Side chains of a nanobody against a bacterial nucleotidyltransferase

A phenylalanine on a helix is the lone aromatic residue in this site on the target, a bacterial nucleotidyltransferase. Around it lie alanines, glycines, valines and a leucine, along with several charged side chains. The binder is a nanobody with three recognition loops, CDR1, CDR2 and CDR3. Calculation, not measurement, supplies every structure here and every verdict on whether a mutation strengthens, weakens or maintains binding.

Target sequence: MKLDLSSFERALAALDRGLVRAAGAPGDEELRDACIQRFEFTFELAWKMLKRRLESDLPNPQEVDTMSYRGLIRTGAEQGLIDNVSAWFVYRDKRNLTSHTYDAAKAQEVFGVLADFARDARTLLQRLTQRGASDA

Starting nanobody: EVQLAESGGGLVEPGGSLRLSCAASGRLSDYPILGWGRQAPGKQRELVATILGETYTDYVDSVKGRFTISRDNAKNTVYLQMNSLKPEDTAVYYCNAVRISGRGRMSSSWGQGTQVTVSS

Residues are numbered sequentially along each chain, not by an antibody scheme. Each trial is made from and compared with the parent sequence, meaning the best design up to that point.

1. Binder Pro32 in CDR1 rests on target Ala115, and binder Ile100 in CDR3 lies against target Phe111. What does P32V+I100V do? Result: The pair is predicted to be very harmful and is dropped. No reliable bound arrangement emerges, so there are no new contacts to inspect. Removing proline's ring may loosen CDR1, and valine at 100 offers the phenylalanine one less carbon, but either mutation could be responsible.

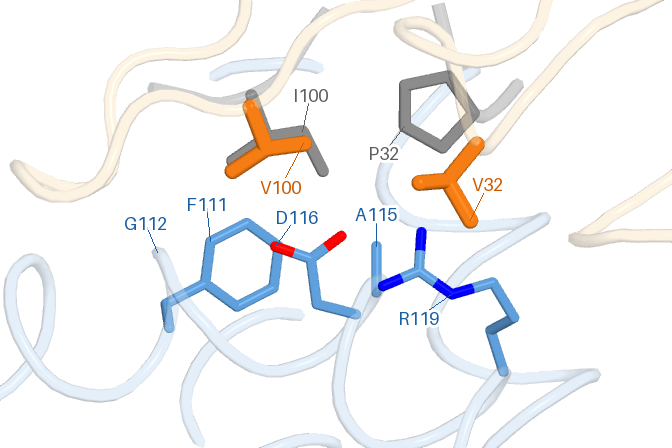
Close-up of P32V+I100V near target Phe111, Gly112 and Ala115, with old side chains in gray, new ones in orange and target residues in blue. Only one of the repeated predictions is pictured each time, with dashes for its possible hydrogen bonds; some don't hold up in repeat predictions, and the text doesn't count them.

2. Suppose binder Pro32, on target Ala115, changes together with binder Ser101, which only grazes target Gly112. How does P32L+S101M fare? Result: It is strongly disfavored by the calculation, which cannot place the nanobody with confidence, and the parent sequence stands. Leucine might crowd the spot that proline fills, although its effect cannot be separated from that of the methionine.

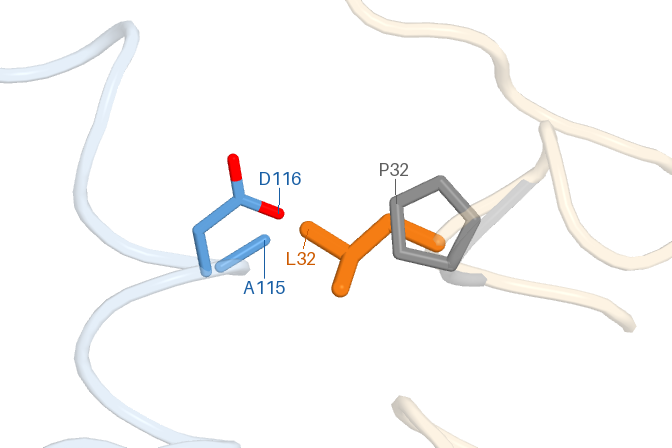
P32L laid onto the parent's pose, beside target Ala115 and Asp116.

3. In CDR2, binder Leu52 sits against target Asp16 and Leu19, while in CDR3, binder Gly104 brushes target Gln108, Phe111 and Gly112. What follows from L52I+G104H? Result: The variant is a far poorer predicted binder, with no dependable docking, and is discarded. Isoleucine moves the side-chain branch closer to the backbone, and histidine puts a ring where glycine has only a hydrogen. Either change of shape could spoil a close fit.

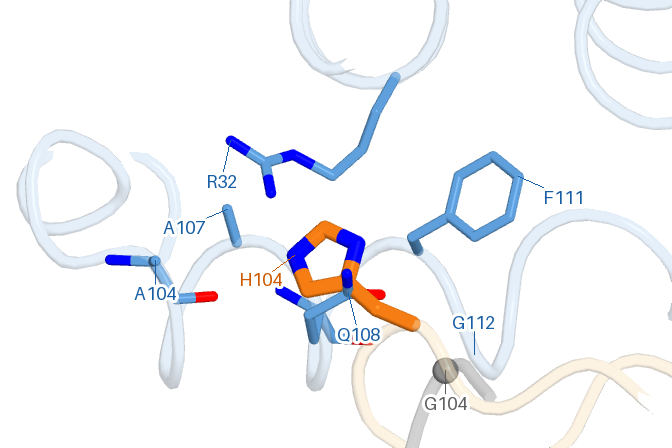
G104H laid onto the parent's pose, near target Gln108, Phe111 and Gly112.

4. What if binder Leu52, the neighbor of target Asp16 and Leu19, becomes aromatic through L52F alone? Result: The variant underperforms badly in silico, yields no trustworthy complex and is not kept. This time the loss belongs to a single position. Both side chains are hydrophobic, so the likely trouble is geometry: a broad, flat ring may not fit where leucine's forked tip meets the helix.

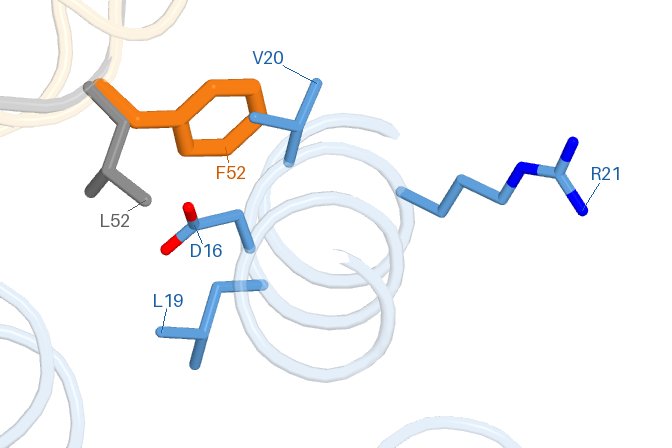
L52F laid onto the parent's pose, with target Asp16, Leu19 and Val20.

5. Binder Tyr56 lies across target Asp16, Arg17 and Val20, on the same helix where binder Leu52 meets target Asp16 and Leu19. What should we expect of L52I+Y56G? Result: The combination is predicted to be severely harmful and is set aside, its placement on the target uncertain. Glycine removes the whole aromatic side chain and makes the backbone more flexible, which is a plausible cause, but the isoleucine may contribute too.

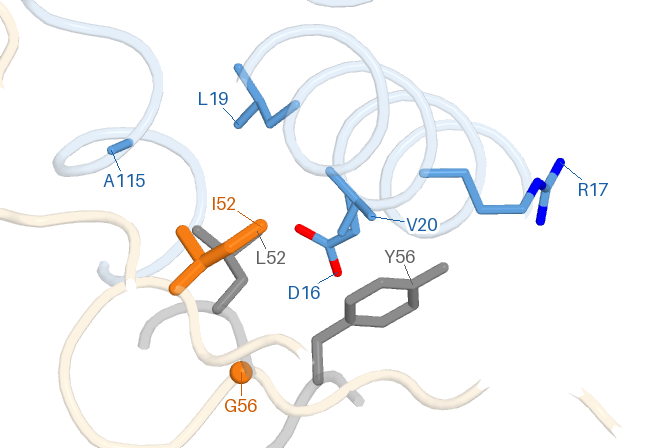
L52I+Y56G beside target Asp16, Arg17, Leu19 and Val20.

6. Binder Thr50 in CDR2 presses against target Val20. How does the interface respond to T50E? Result: The calculation heavily disfavors it and finds no convincing way to seat the nanobody, so threonine stays. Glutamate is longer and charged. Next to a valine it would probably give up surrounding water without gaining a polar partner in return.

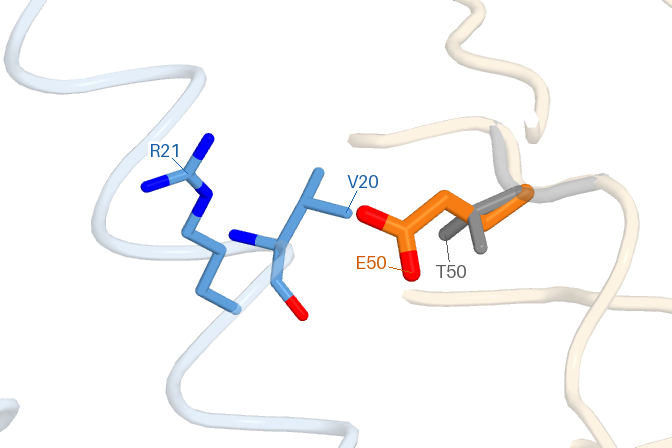
T50E laid onto the parent's pose, near target Val20 and Arg21.

7. Binder Tyr56 covers target Asp16, Arg17 and Val20, and binder Arg103 in CDR3 makes glancing contact with target Gln108 and Glu109. What comes of Y56F+R103D, which removes a hydroxyl and reverses a charge? Result: The variant outperforms the parent sequence in silico and replaces it. Binder Phe56 keeps the same partners, suggesting that the ring does the packing, and Asp103 remains at the margin. The contacts do not explain the gain, particularly with an acid now near target Glu109, and neither mutation can be credited alone.

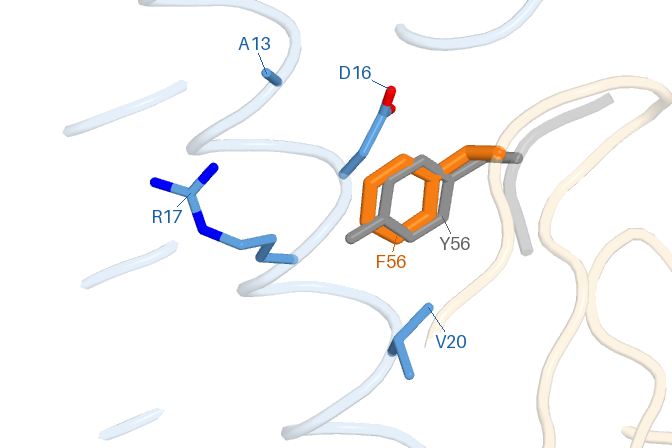
Y56F with target Ala13, Asp16, Arg17 and Val20.

8. Binder Ser107 in CDR3 has no lasting contact with the target. What is the effect of adding a methyl group through S107T? Result: The mutation is predicted to be harmless but brings no clear gain, and it is not carried forward. Threonine also makes no steady contact, so its methyl presumably has no target surface to cover.

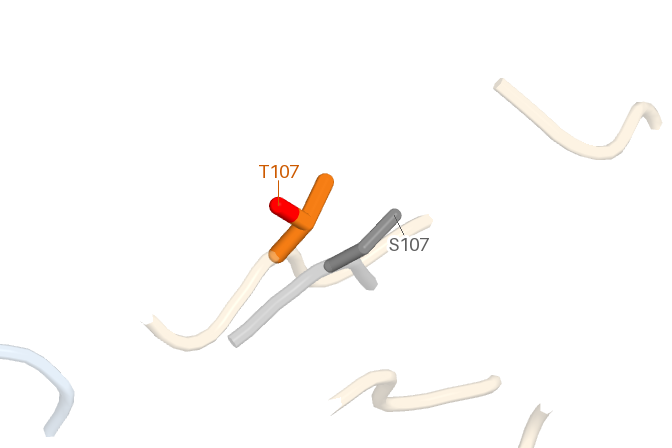
S107T, with no target residue near enough to be drawn.

9. In the parent sequence, binder Asp58 in CDR2 leans on target Val20, and binder Arg105 in CDR3 just reaches target Gln108. Where does D58S+R105L lead? Result: It gives a poorer predicted binder, and both mutations are dropped. Binder Ser58 no longer holds a steady contact, while Leu105 touches target Gln108 as lightly as arginine does. Lost cover over target Val20 may be the cost, though replacing the arginine could also matter.

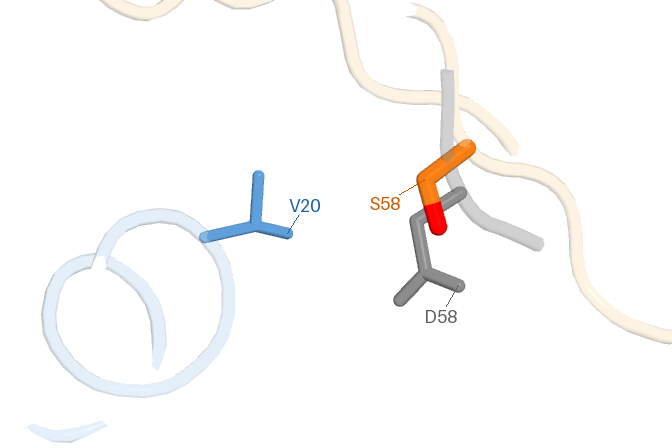
D58S beside target Val20.

10. Binder Phe56 spans target Asp16, Arg17 and Val20, and binder Gly104 skims target Gln108, Phe111 and Gly112. What happens with F56W+G104P? Result: The pair is predicted to be highly harmful, leaves the binding geometry unresolved and is rejected. Tryptophan's double ring may be too large for this spot on the helix. Alternatively, proline may forbid a CDR3 backbone shape that glycine allows.

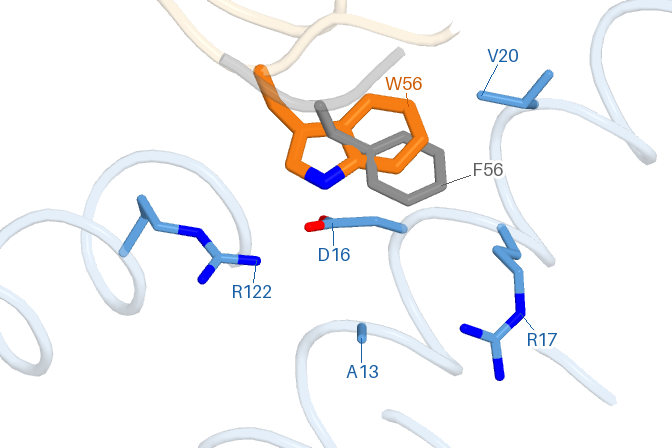
F56W among target Ala13, Asp16, Arg17, Val20 and Arg122.

11. Binder Ile33 in CDR1 sits on target Ala23. How is I33E received? Result: It is strongly disfavored by the calculation, with no credible bound model, and the parent sequence is unchanged. Alanine's methyl group suits a hydrocarbon neighbor and cannot compensate a charge. As at binder position 50, the likely penalty is a carboxylate brought against a nonpolar surface.

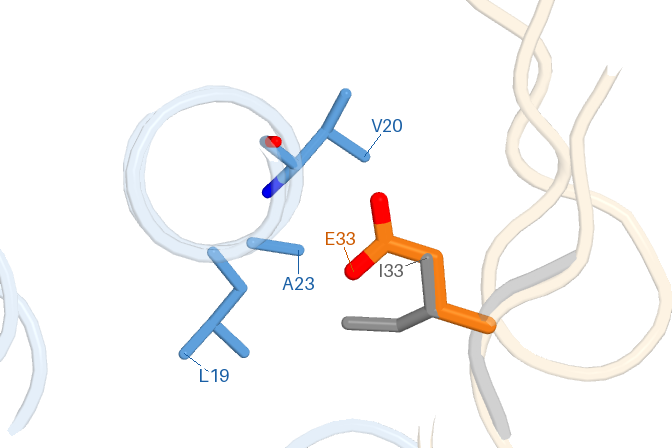
I33E laid onto the parent's pose, with target Leu19, Val20 and Ala23.

12. The ring of binder Phe56 contacts target Asp16, Arg17 and Val20, while binder Asp103 lightly meets target Gln108 and Glu109. What does F56V+D103E bring? Result: The variant underperforms in silico and is not retained. Binder Val56 still reaches target Asp16 but loses Arg17 and Val20, whereas binder Glu103 keeps the same faint contacts. The smaller footprint at 56 is the likelier cause, although the trial does not isolate it.

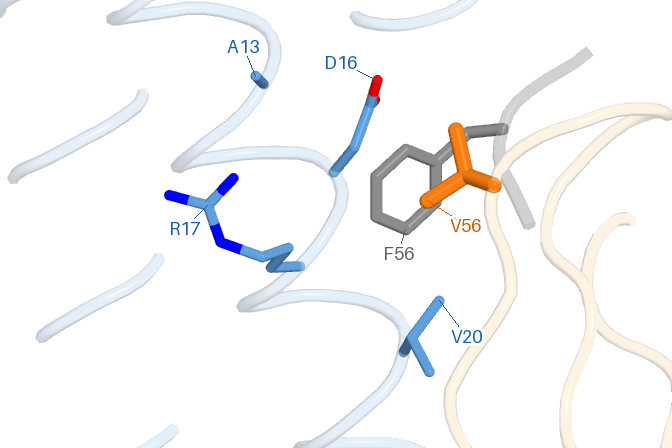
F56V with target Ala13, Asp16, Arg17 and Val20.

13. In the current parent sequence, binder Leu52 nestles against target Asp16, Leu19 and Val20. What would L52H do there? Result: It makes a much poorer predicted binder that cannot be docked reliably, so leucine remains. Histidine could in principle hydrogen-bond with an aspartate, but its polar ring seems ill suited to the adjacent hydrocarbon. Taken with L52F, this suggests that the position accommodates rings poorly, whether polar or not.

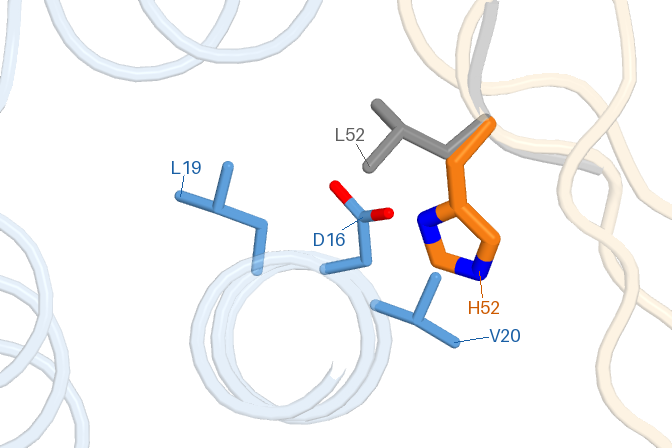
L52H laid onto the parent's pose, against target Asp16, Leu19 and Val20.

14. Binder Ser101 in CDR3 has only a slight contact with target Gly112. How does the larger side chain of S101Y play out? Result: The mutation is predicted to be helpful and joins Y56F+R103D in the parent sequence. Binder Tyr101 still only grazes target Gly112, so the contacts do not account for the improvement. An influence on the shape of CDR3 is possible but unproven.

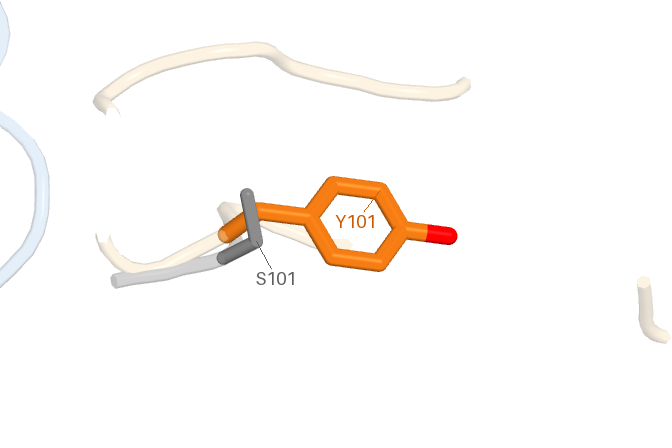
S101Y, with no target residue close enough to appear.

15. Binder Leu52 meets target Asp16 and Leu19, and binder Ile100 now rests on target Phe111 and Gly112. What is the verdict on L52H+I100L? Result: The calculation sharply disfavors the pair and settles on no reliable complex, so neither mutation is kept. L52H causes a large predicted loss by itself in trial 13 and could explain this one. We therefore learn little about leucine at 100.

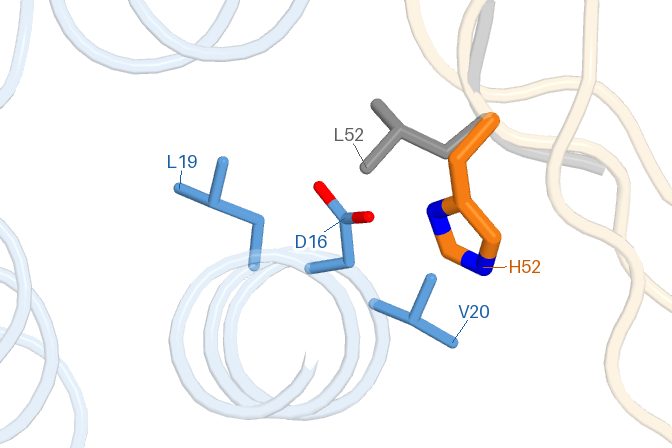
L52H overlaid on the parent's pose, near target Asp16, Leu19 and Val20.

16. With tyrosine now at binder position 101, Ser107 in the same loop still lacks a steady target partner. How does S107T behave in this setting? Result: It performs about level with the parent sequence in silico, and serine is retained. Threonine again finds no lasting contact, which fits a position outside the working interface.

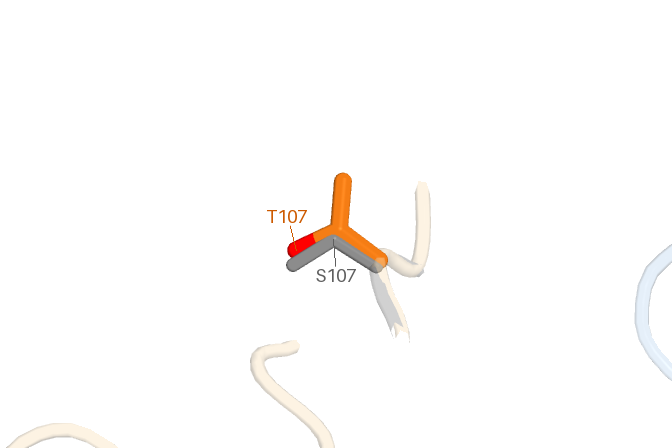
S107T in the binder, with no target residue within drawing range.

17. Binder Ile100 lies on target Phe111 and Gly112, and binder Asp103 brushes target Gln108 and Glu109. What do we get from I100F+D103S? Result: The variant is a far poorer predicted binder and is discarded. Binder Phe100 touches target Phe111 and Ala115 but not Gly112, and binder Ser103 grazes only target Gln108. Elsewhere, binder Met106 loses its contact with target Phe111. The new ring may disturb the way CDR3 fits around that phenylalanine, though the serine could share the blame.

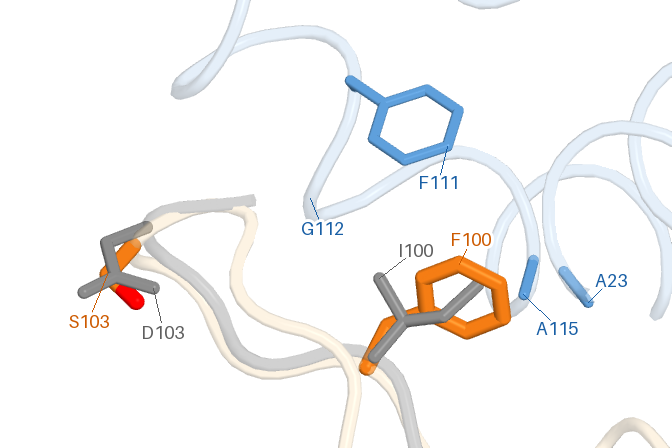
I100F+D103S with target Ala23, Phe111, Gly112 and Ala115.

18. In CDR1, binder Pro32 rests on target Ala115 and binder Ile33 on target Ala23. How does P32T+I33V turn out? Result: The pair is favored by the calculation and enters the parent sequence. Binder Val33 stays on target Ala23, binder Thr32 only skims target Ala115, and binder Met106 gives up its contact with target Ala23. These lighter contacts do not explain the gain, and neither mutation is tested alone. Proline is evidently dispensable here, so its removal need not be what drives the losses in trials 1 and 2.

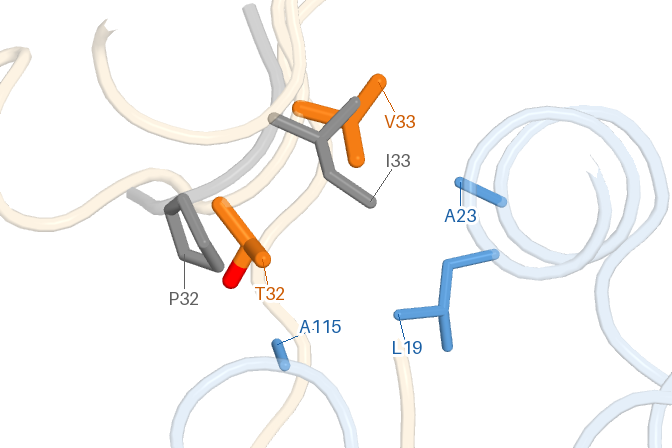
P32T+I33V near target Leu19, Ala23 and Ala115.

The best design overall carries P32T+I33V+Y56F+S101Y+R103D. It is a far better predicted binder than the starting nanobody, and its interface is modelled with confidence.

Final nanobody: EVQLAESGGGLVEPGGSLRLSCAASGRLSDYTVLGWGRQAPGKQRELVATILGETFTDYVDSVKGRFTISRDNAKNTVYLQMNSLKPEDTAVYYCNAVRIYGDGRMSSSWGQGTQVTVSS

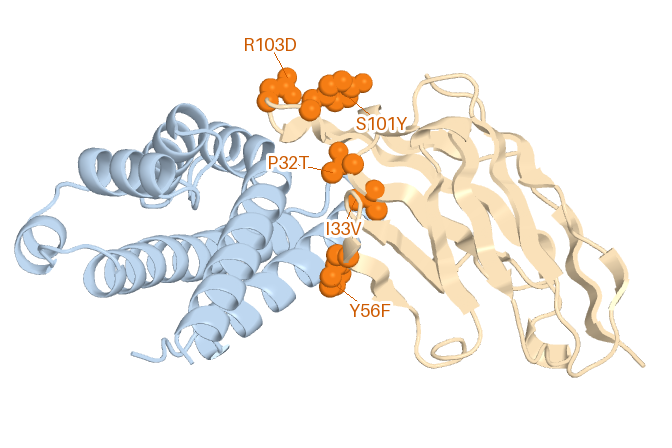
The whole final complex, with the target in pale blue, the binder in pale orange and the side chains that differ from the start as orange spheres.

What, then, does this target want from a binder? The predictions favor closely fitted, mostly nonpolar side chains on two helical stretches. Along the stretch from target Asp16 to Ala23, they favor leucine at binder position 52, a single aromatic ring at 56, threonine over glutamate at 50, and a compact hydrocarbon such as valine at 33. Binder Val98 also covers target Ala23, though it is never varied. On the other stretch, target Phe111 is met by binder Ile100 and Met106, and the methionine also reaches target Ala22 and Pro26. Isoleucine is the best-supported choice at 100, with the caution that its replacements are all tested alongside other mutations.

At the binder's rim, the predictions favor tyrosine at 101, accept threonine at 32 and aspartate at 103 as parts of favored pairs, and are indifferent between serine and threonine at 107. They argue most clearly against glutamate at 33 or 50 and against phenylalanine or histidine at 52. With less certainty, because the mutations come in pairs, they also discourage removing or enlarging the ring at 56, shortening Asp58 and replacing Gly104.